# Binder design against a Bacteroides DUF4377 protein

This site poses a mixed chemical problem: its strands and loops set greasy side chains beside hydroxyls and carboxylates, so a binder must cover the former without stranding the latter. The target is a DUF4377 domain-containing protein from Bacteroides sp., possibly a single domain of it.

Target sequence: MKKKLFLLTVLGLFFTGCEKALEYDDISTITVASQKLEGLIFSCGINIKDKVYAIKKNEITTWSSFGHSINGFDYQEGNEYVIRIGTKNHYDPSMGDPSWDEYHLIEVISQTPKDSDGLPENFIPSWWEEKK

The starting design is a helical minibinder of 92 residues: SVALLEAAAEEVREIVKNDPEKQEQLDDLTEIARDILEAGEELTIAELKQEVVLRYYKKFPEELKNQTYNKKAKSVLRQLVGKLKAALKAAQ

Predicted structure:
Amino acid sequence: MKKKLFLLTVLGLFFTGCEKALEYDDISTITVASQKLEGLIFSCGINIKDKVYAIKKNEITTWSSFGHSINGFDYQEGNEYVIRIGTKNHYDPSMGDPSWDEYHLIEVISQTPKDSDGLPENFIPSWWEEKK
Amino acid sequence: SVALLEAAAEEVREIVKNDPEKQEQLDDLTEIARDILEAGEELTIAELKQEVVLRYYKKFPEELKNQTYNKKAKSVLRQLVGKLKAALKAAQ
Repeated sequence: MKKKLFLLTVLGLFFTGCEKALEYDDISTITVASQKLEGLIFSCGINIKDKVYAIKKNEITTWSSFGHSINGFDYQEGNEYVIRIGTKNHYDPSMGDPSWDEYHLIEVISQTPKDSDGLPENFIPSWWEEKK
Repeated sequence: SVALLEAAAEEVREIVKNDPEKQEQLDDLTEIARDILEAGEELTIAELKQEVVLRYYKKFPEELKNQTYNKKAKSVLRQLVGKLKAALKAAQ
């Protein structure tokens, strides 16, 4: 019983350290560029132009638009980041568009003062025209 | 008209009475819609909705990227527009 109690105690300490990992539906590592770019955010059926993150996810080598907040991330322009984020999936069938995700910072793996290479000018498609 | 908007807003208030954030969103969306209608603009319902959304995120720019907040706002706006459409049809 002493060995089982010791394992339970160690597991309890380890479990408290892993609560963030169990809290999320997905955990991923992304690279975040040193500057935000203009892009489109689709909200309430409307495309709205605003500054968005430029990210690289997994083995993708090109920058893509990420027009979502990352809770707990204190982003400072002029730095290229590698961060671990958690995704919480939400589902509410009483809503017309019932699925969405929330993104949360788990840790900053690295923060490097530099200008990111290979950034496009913006993420605005050529077909889009700003409305008043 | 503004009277029909206020009636629609009161119907939506009953639907969202148990969610304080949706109640605040309803108040803000209704206020913006009221301001547009009081200015005398001749807008379709679709144009009114678009102008309300644009003004809403000018007022709350930090929320534009808040995914949960935006899903709630979309639900509230959908209800408000739906009730307003029904009220306009009944008034014809």

All structures and outcomes here are computed, not measured. Every edit is in the binder, and each mutant is built on and compared with the reference, the best design so far.

## 1. Positions 64 and 65

With leucine 64 to isoleucine and lysine 65 to tyrosine, predicted recognition of the target is poorer. In the reference's helix 4, Leu64 lies against target Ile41, Ile48 and Asp50, while Lys65 forms a salt bridge with that aspartate. Tyrosine cannot supply the charge, but the mutant has no reliable pose, and either edit could be responsible.

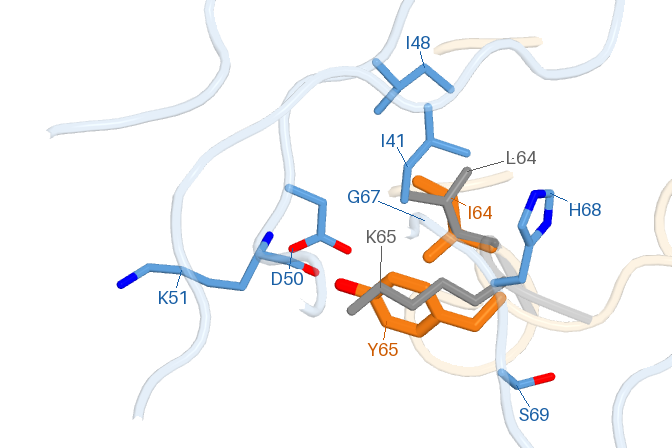
Edits at 64 and 65 overlaid on the reference pose near target Ile41 and Asp50, with old side chains gray, new ones orange and target residues blue. Here and below, any dashes link polar atoms that lie close in one sampled model; the text goes by what most predictions agree on, which may be fewer bonds.

## 2. Position 64

My guess from the model is that leucine 64 to glutamate weakens binding. No dependable pose emerges. A carboxylate would plausibly be unwelcome between the target's isoleucines and its negative Asp50.

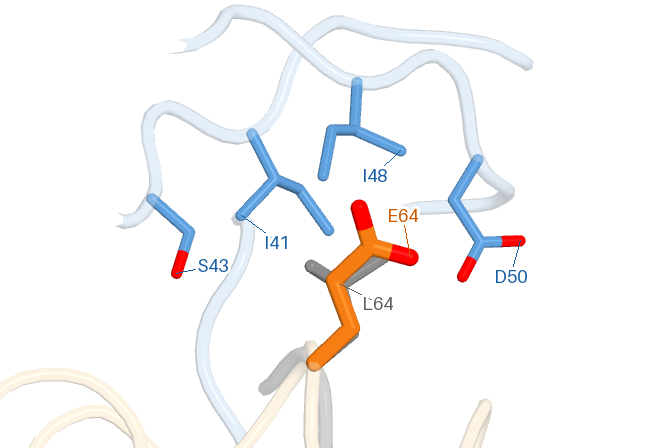
Glutamate 64 overlaid on the reference pose near target Ile41, Ile48 and Asp50.

## 3. Positions 53, 67 and 71

After valine 53 to alanine, glutamine 67 to proline and lysine 71 to glutamine, the binder is predicted to hold on far more tightly. In helix 3, Ala53 keeps contact with target Cys44 but leaves Ile46. Early in helix 5, Pro67 gives up hydrogen bonds to target His68 and Ser69, and rests against His68, Asp101 and Tyr103. Gln71 trades a salt bridge with target Asp97 for a bond to its backbone, staying on Trp100 and adding Met95.

Proline may stiffen the helix's start, although the credit cannot be divided. This mutant becomes the reference.

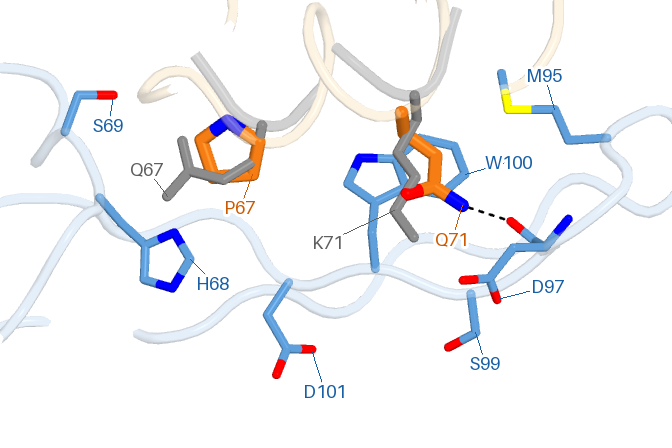
Proline 67 and glutamine 71 edits near target His68, Asp97 and Trp100.

## 4. Positions 57 and 78

In the tyrosine 57 to methionine, arginine 78 to leucine mutant, predicted recognition is far poorer. Tyr57 in helix 3 hydrogen-bonds to target Ser43 and covers Cys44 and Ile48, while Arg78 in helix 5 touches target Gly96. Methionine has neither ring nor hydroxyl, a possible cost, though no credible pose confirms it.

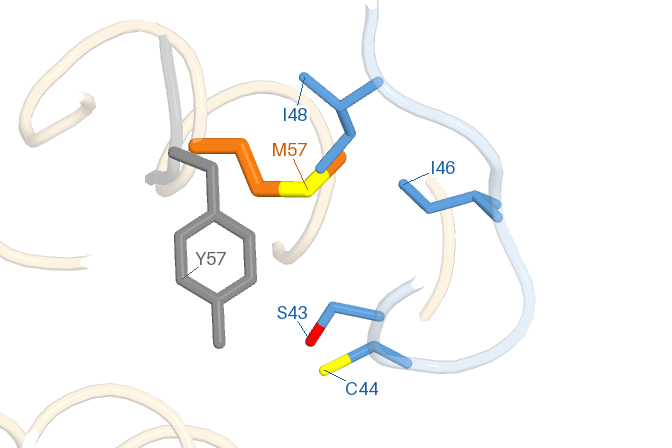
Methionine 57 overlaid on the reference pose near target Ser43 and Ile48.

## 5. Positions 22, 68 and 77

I expect that lysine 22 to arginine, threonine 68 to serine and leucine 77 to isoleucine together leave binding about unchanged. Position 22, in helix 2, only grazes the target. In helix 5, Ile77 still meets target Cys44, and Ser68 preserves the hydrogen bonds to target Trp100 and Glu102, suggesting that the hydroxyl matters more than the methyl. The reference stays.

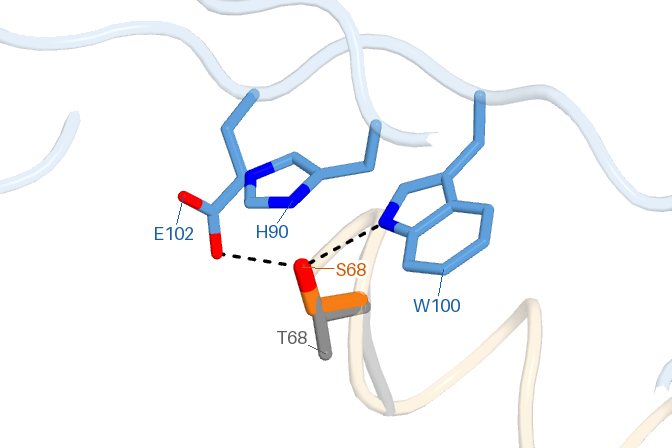
The serine 68 edit beside target Trp100 and Glu102.

## 6. Positions 60 and 67

After phenylalanine 60 to tyrosine and proline 67 to glutamine, the modelled grip is far looser. Loop position 60 makes no lasting target contact either way, and Gln67 touches the same residues as proline. Those contacts do not explain the drop; lost rigidity might, but the edit at 60 could also contribute.

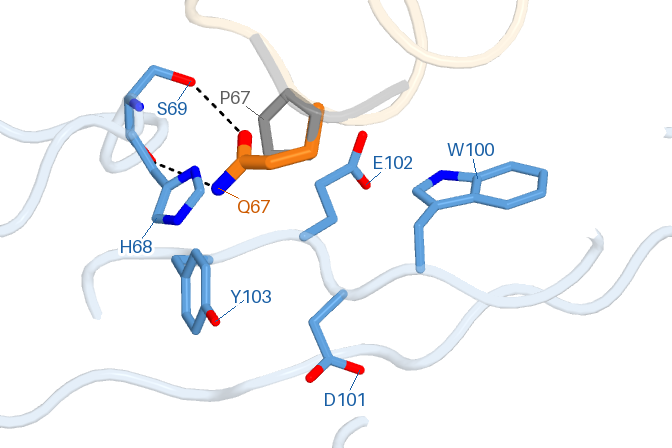
The glutamine 67 edit near target His68, Asp101 and Tyr103.

## 7. Positions 67, 68 and 75

With proline 67 to serine, threonine 68 to leucine and serine 75 to phenylalanine, all in helix 5, computed recognition is far poorer. The mutant finds no settled pose. It loses the proline ring and the hydroxyl serving target Trp100 and Glu102, and adds bulk beside target Met95. Any of these could hurt.

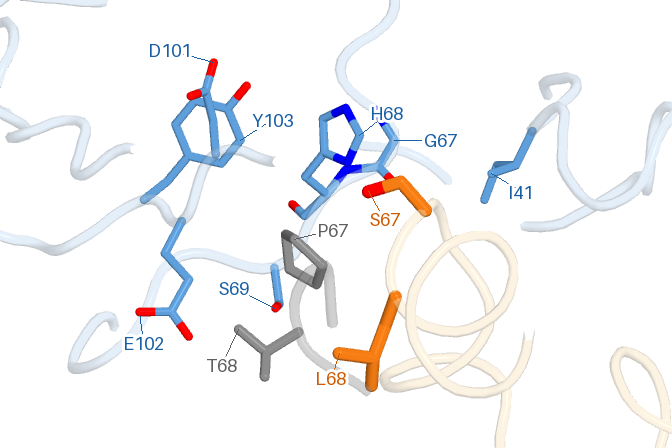
Serine 67 and leucine 68 overlaid on the reference pose near target His68 and Glu102.

## 8. Position 70

The prediction is that asparagine 70 to phenylalanine greatly weakens binding. This helix 5 residue still touches target Ser43 but no longer hydrogen-bonds to it, and binder Tyr57 also loses its bond to that serine. A bulky nonpolar ring probably suits this polar spot badly.

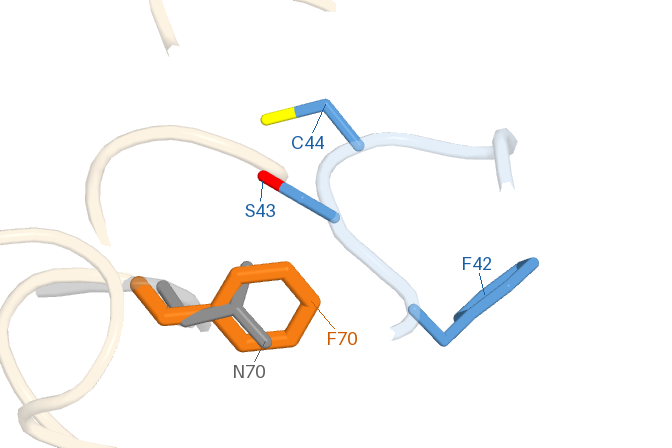
The phenylalanine 70 edit beside target Phe42, Ser43 and Cys44.

## 9. Positions 78 and 85

After arginine 78 to lysine and lysine 85 to glutamate, both in helix 5, the binder is expected to hold on more tightly. Contact with target Gly96 dwindles at 78, and 85 stays clear of the target, so the contacts leave the gain unexplained. Both edits enter the reference.

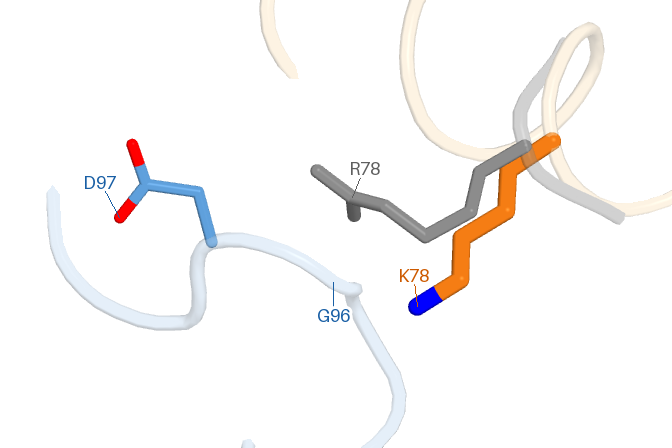
The lysine 78 edit near target Gly96 and Asp97.

## 10. Positions 50 and 66

In the glutamine 50 to valine, asparagine 66 to leucine mutant, predicted recognition is far poorer. Gln50 in helix 3 leans on target Ile46, and Asn66 in a loop brushes target Ser69 and Asn71. Valine is less suited to helices and leucine removes a polar group, but without a trustworthy pose neither can be blamed.

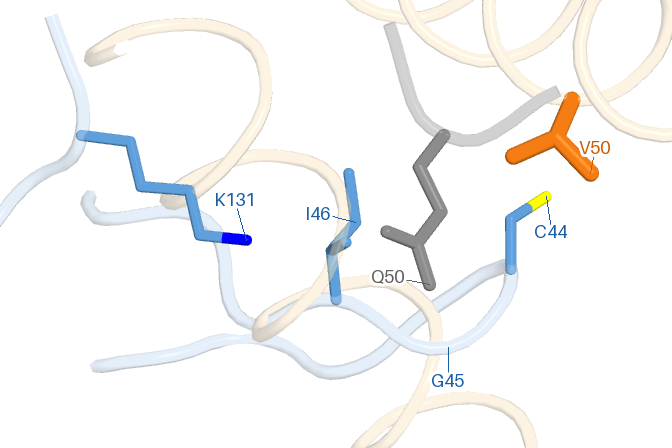
Valine 50 overlaid on the reference pose near target Ile46.

## 11. Positions 64, 67 and 74

My reading of the model is that leucine 64 to aspartate, proline 67 to leucine and lysine 74 to phenylalanine greatly weaken binding. The pose is uncertain. An acid again replaces the leucine facing target Ile41 and Ile48, while helix 5 loses its proline and its salt bridge to target Asp97. Their effects cannot be separated.

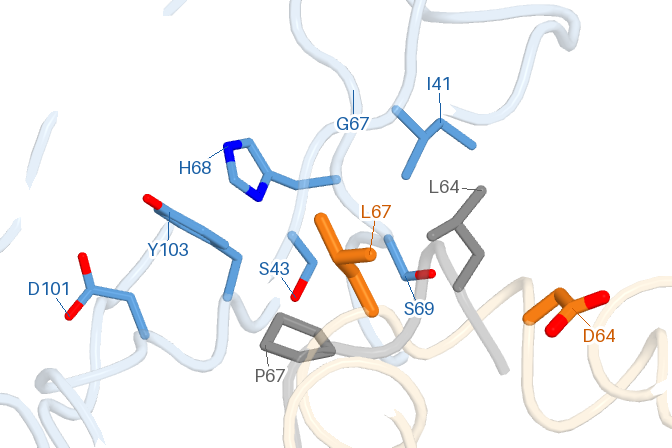
Aspartate 64 and leucine 67 edits near target Ile41, His68 and Tyr103.

## 12. Positions 57 and 67

After tyrosine 57 to leucine and proline 67 to alanine, the predicted hold is far looser. Leu57 retains target Ile48 but loses Ser43. Ala67 touches target Glu102 in place of His68, Asp101 and Tyr103. Both smaller side chains seem to cover the site less well.

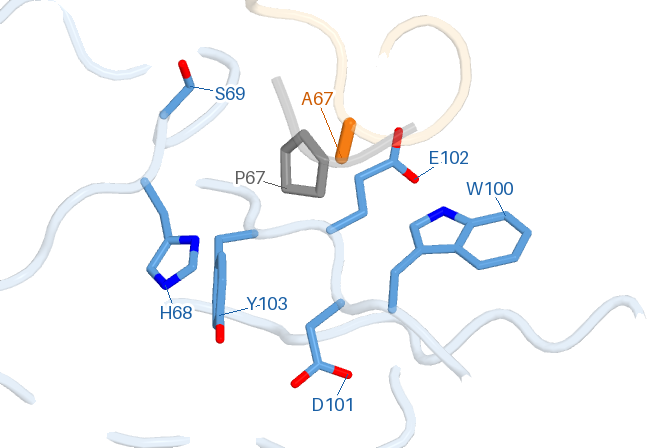
The alanine 67 edit near target His68, Glu102 and Tyr103.

## 13. Positions 64 and 67

With leucine 64 to phenylalanine and proline 67 to alanine, modelled recognition is far poorer. The binder shifts: Phe64 meets target Cys44 instead of the isoleucines, and Ala67 again moves to target Glu102. Binder Lys65 slips off target Ile41. The larger ring may force the move, though alanine may share the blame.

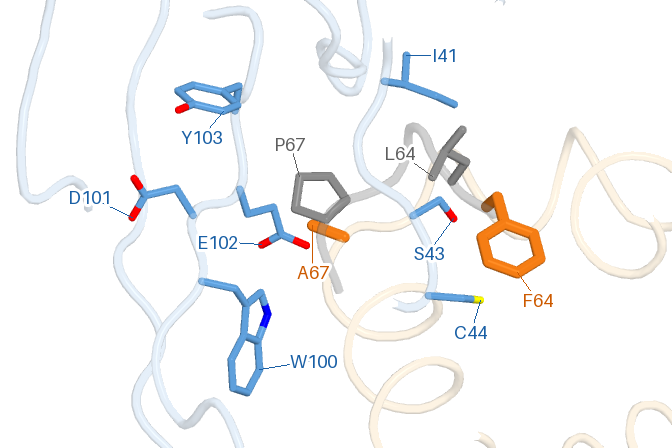
Phenylalanine 64 and alanine 67 edits near target Cys44 and Glu102.

## 14. Position 74

I expect that lysine 74 to serine strengthens binding. Ser74 in helix 5 keeps contact with target Cys44 and gives up the salt bridge to Asp97. Binder Tyr57 now reaches target Ile41 and hydrogen-bonds to Asp50 instead of Ser43, while binder Leu64 leaves the isoleucines.

A small side chain may let the helices settle better. Tyr57's switch cannot be the whole reason, since mutant 8 shows it too. Serine joins the reference.

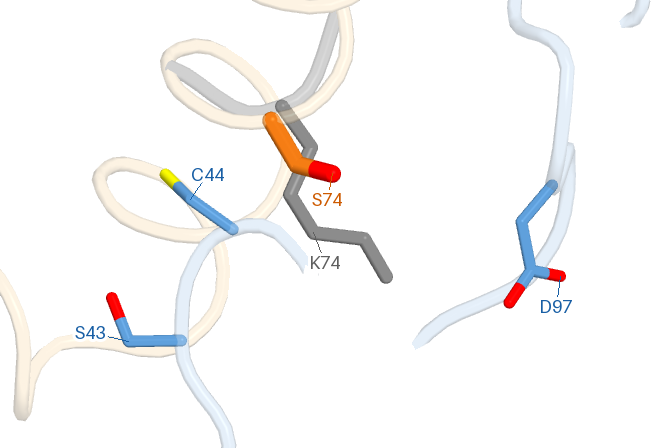
The serine 74 edit near target Cys44 and Asp97.

## 15. Position 70

After asparagine 70 to glutamate, the binder is predicted to hold on about as tightly as the reference. Hydrogen bonds to target Ser43 and the Phe42 backbone give way to one with the Cys44 backbone. Unlike phenylalanine, glutamate can still find a polar partner, which probably explains the tolerance. Asparagine stays.

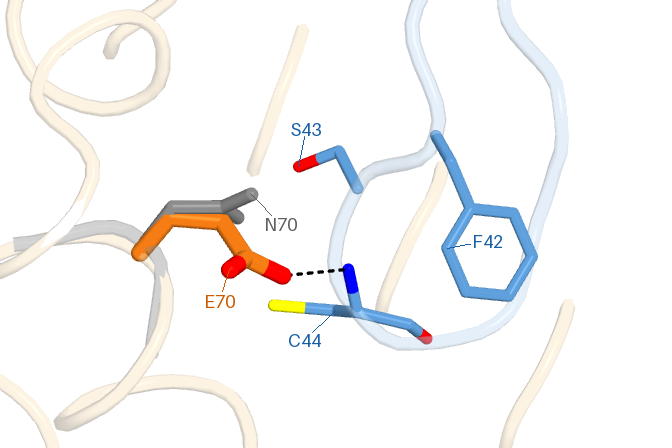
The glutamate 70 edit beside target Phe42, Ser43 and Cys44.

## 16. Positions 57 and 61

In the tyrosine 57 to phenylalanine, proline 61 to glutamate mutant, computed recognition is far poorer. Phe57 keeps most of the packing but cannot hydrogen-bond to target Asp50. Glu61 in helix 4 brings like charge near that aspartate, the pose moves, and binder Lys65 loses its salt bridge. Both edits plausibly work against Asp50.

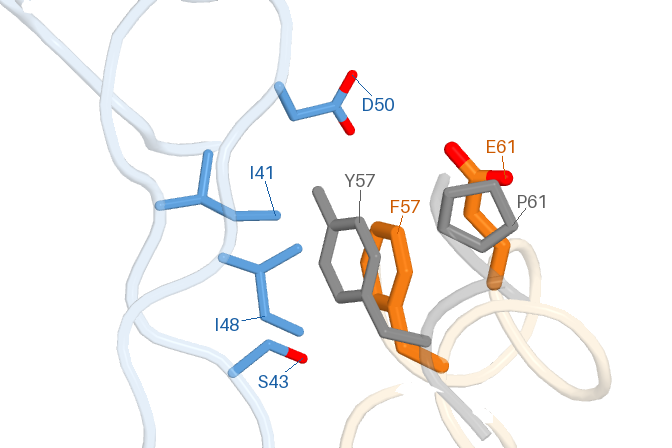
Phenylalanine 57 and glutamate 61 edits near target Asp50.

## 17. Position 49

My guess from the prediction is that lysine 49 to proline greatly weakens binding. Lys49 only skims target Cys44, yet the mutant has no convincing pose. Proline lacks a backbone hydrogen-bond donor and may distort helix 3.

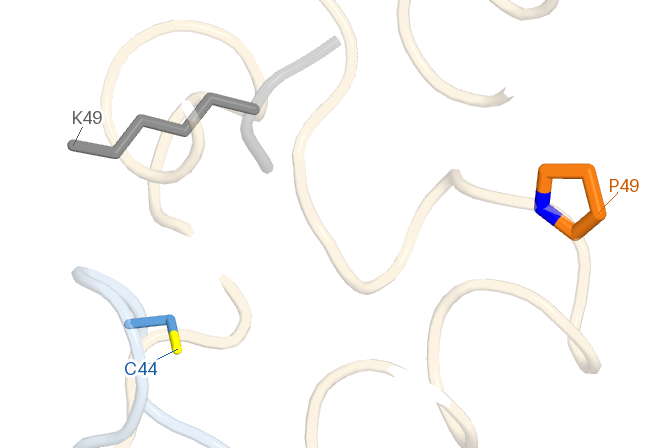
Proline 49 overlaid on the reference pose near target Cys44.

## 18. Position 54

After leucine 54 to isoleucine, the predicted hold is about the same. This helix 3 position gains firmer contact with target Ile46, while binder Leu77 replaces Ala53 against target Cys44. The changes may offset each other, and the reference stays.

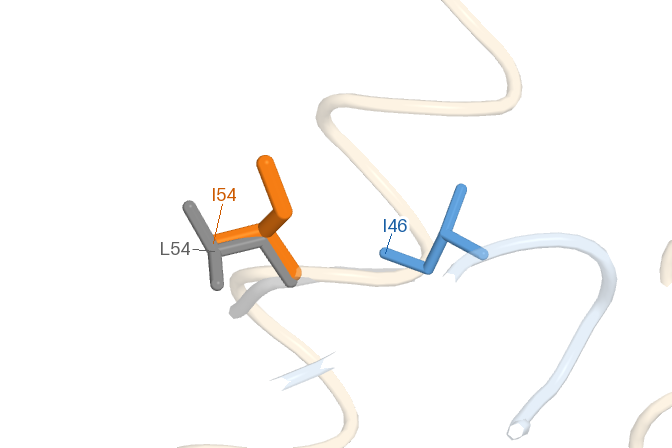
The isoleucine 54 edit beside target Ile46.

## What the predictions favor

Mutant 14 is the best design, with a confidently modelled interface and far better predicted binding than the start. It carries Ala53, Pro67, Gln71, Ser74, Lys78 and Glu85.

Final sequence: SVALLEAAAEEVREIVKNDPEKQEQLDDLTEIARDILEAGEELTIAELKQEVALRYYKKFPEELKNPTYNQKASSVLKQLVGKLEAALKAAQ

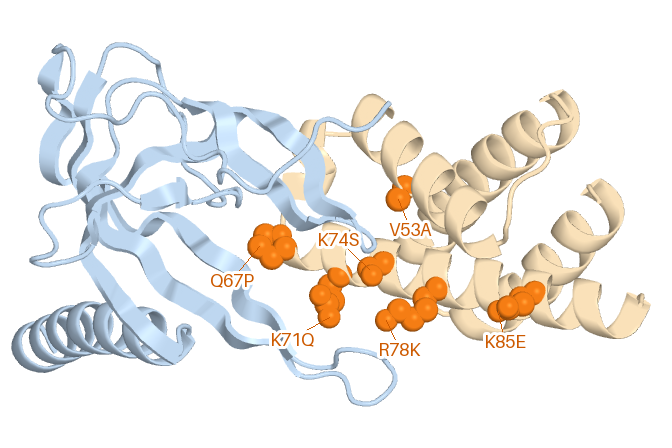
The final complex, with target pale blue, binder pale orange and side chains that differ from the start as orange spheres.

The predictions favor tyrosine at binder position 57, with its ring over target Ile41 and Ile48 and its hydroxyl on Asp50, which also pairs with binder Lys65. They favor proline at 67 against target His68 and Tyr103, and a hydroxyl at 68 for target Trp100 and Glu102. Tyr57, Lys65 and Pro67 are never replaced alone, so their importance is inferred.

Binder position 70 appears to need a hydrogen-bonding side chain near target Ser43. Small residues at 53 and 74 suit target Cys44, and with neutral Gln71 against target Trp100, salt bridges to Asp97 look dispensable. The predictions argue against acids at 64 and perhaps 61, near target Asp50, against a bulky ring at 70, and against proline at 49.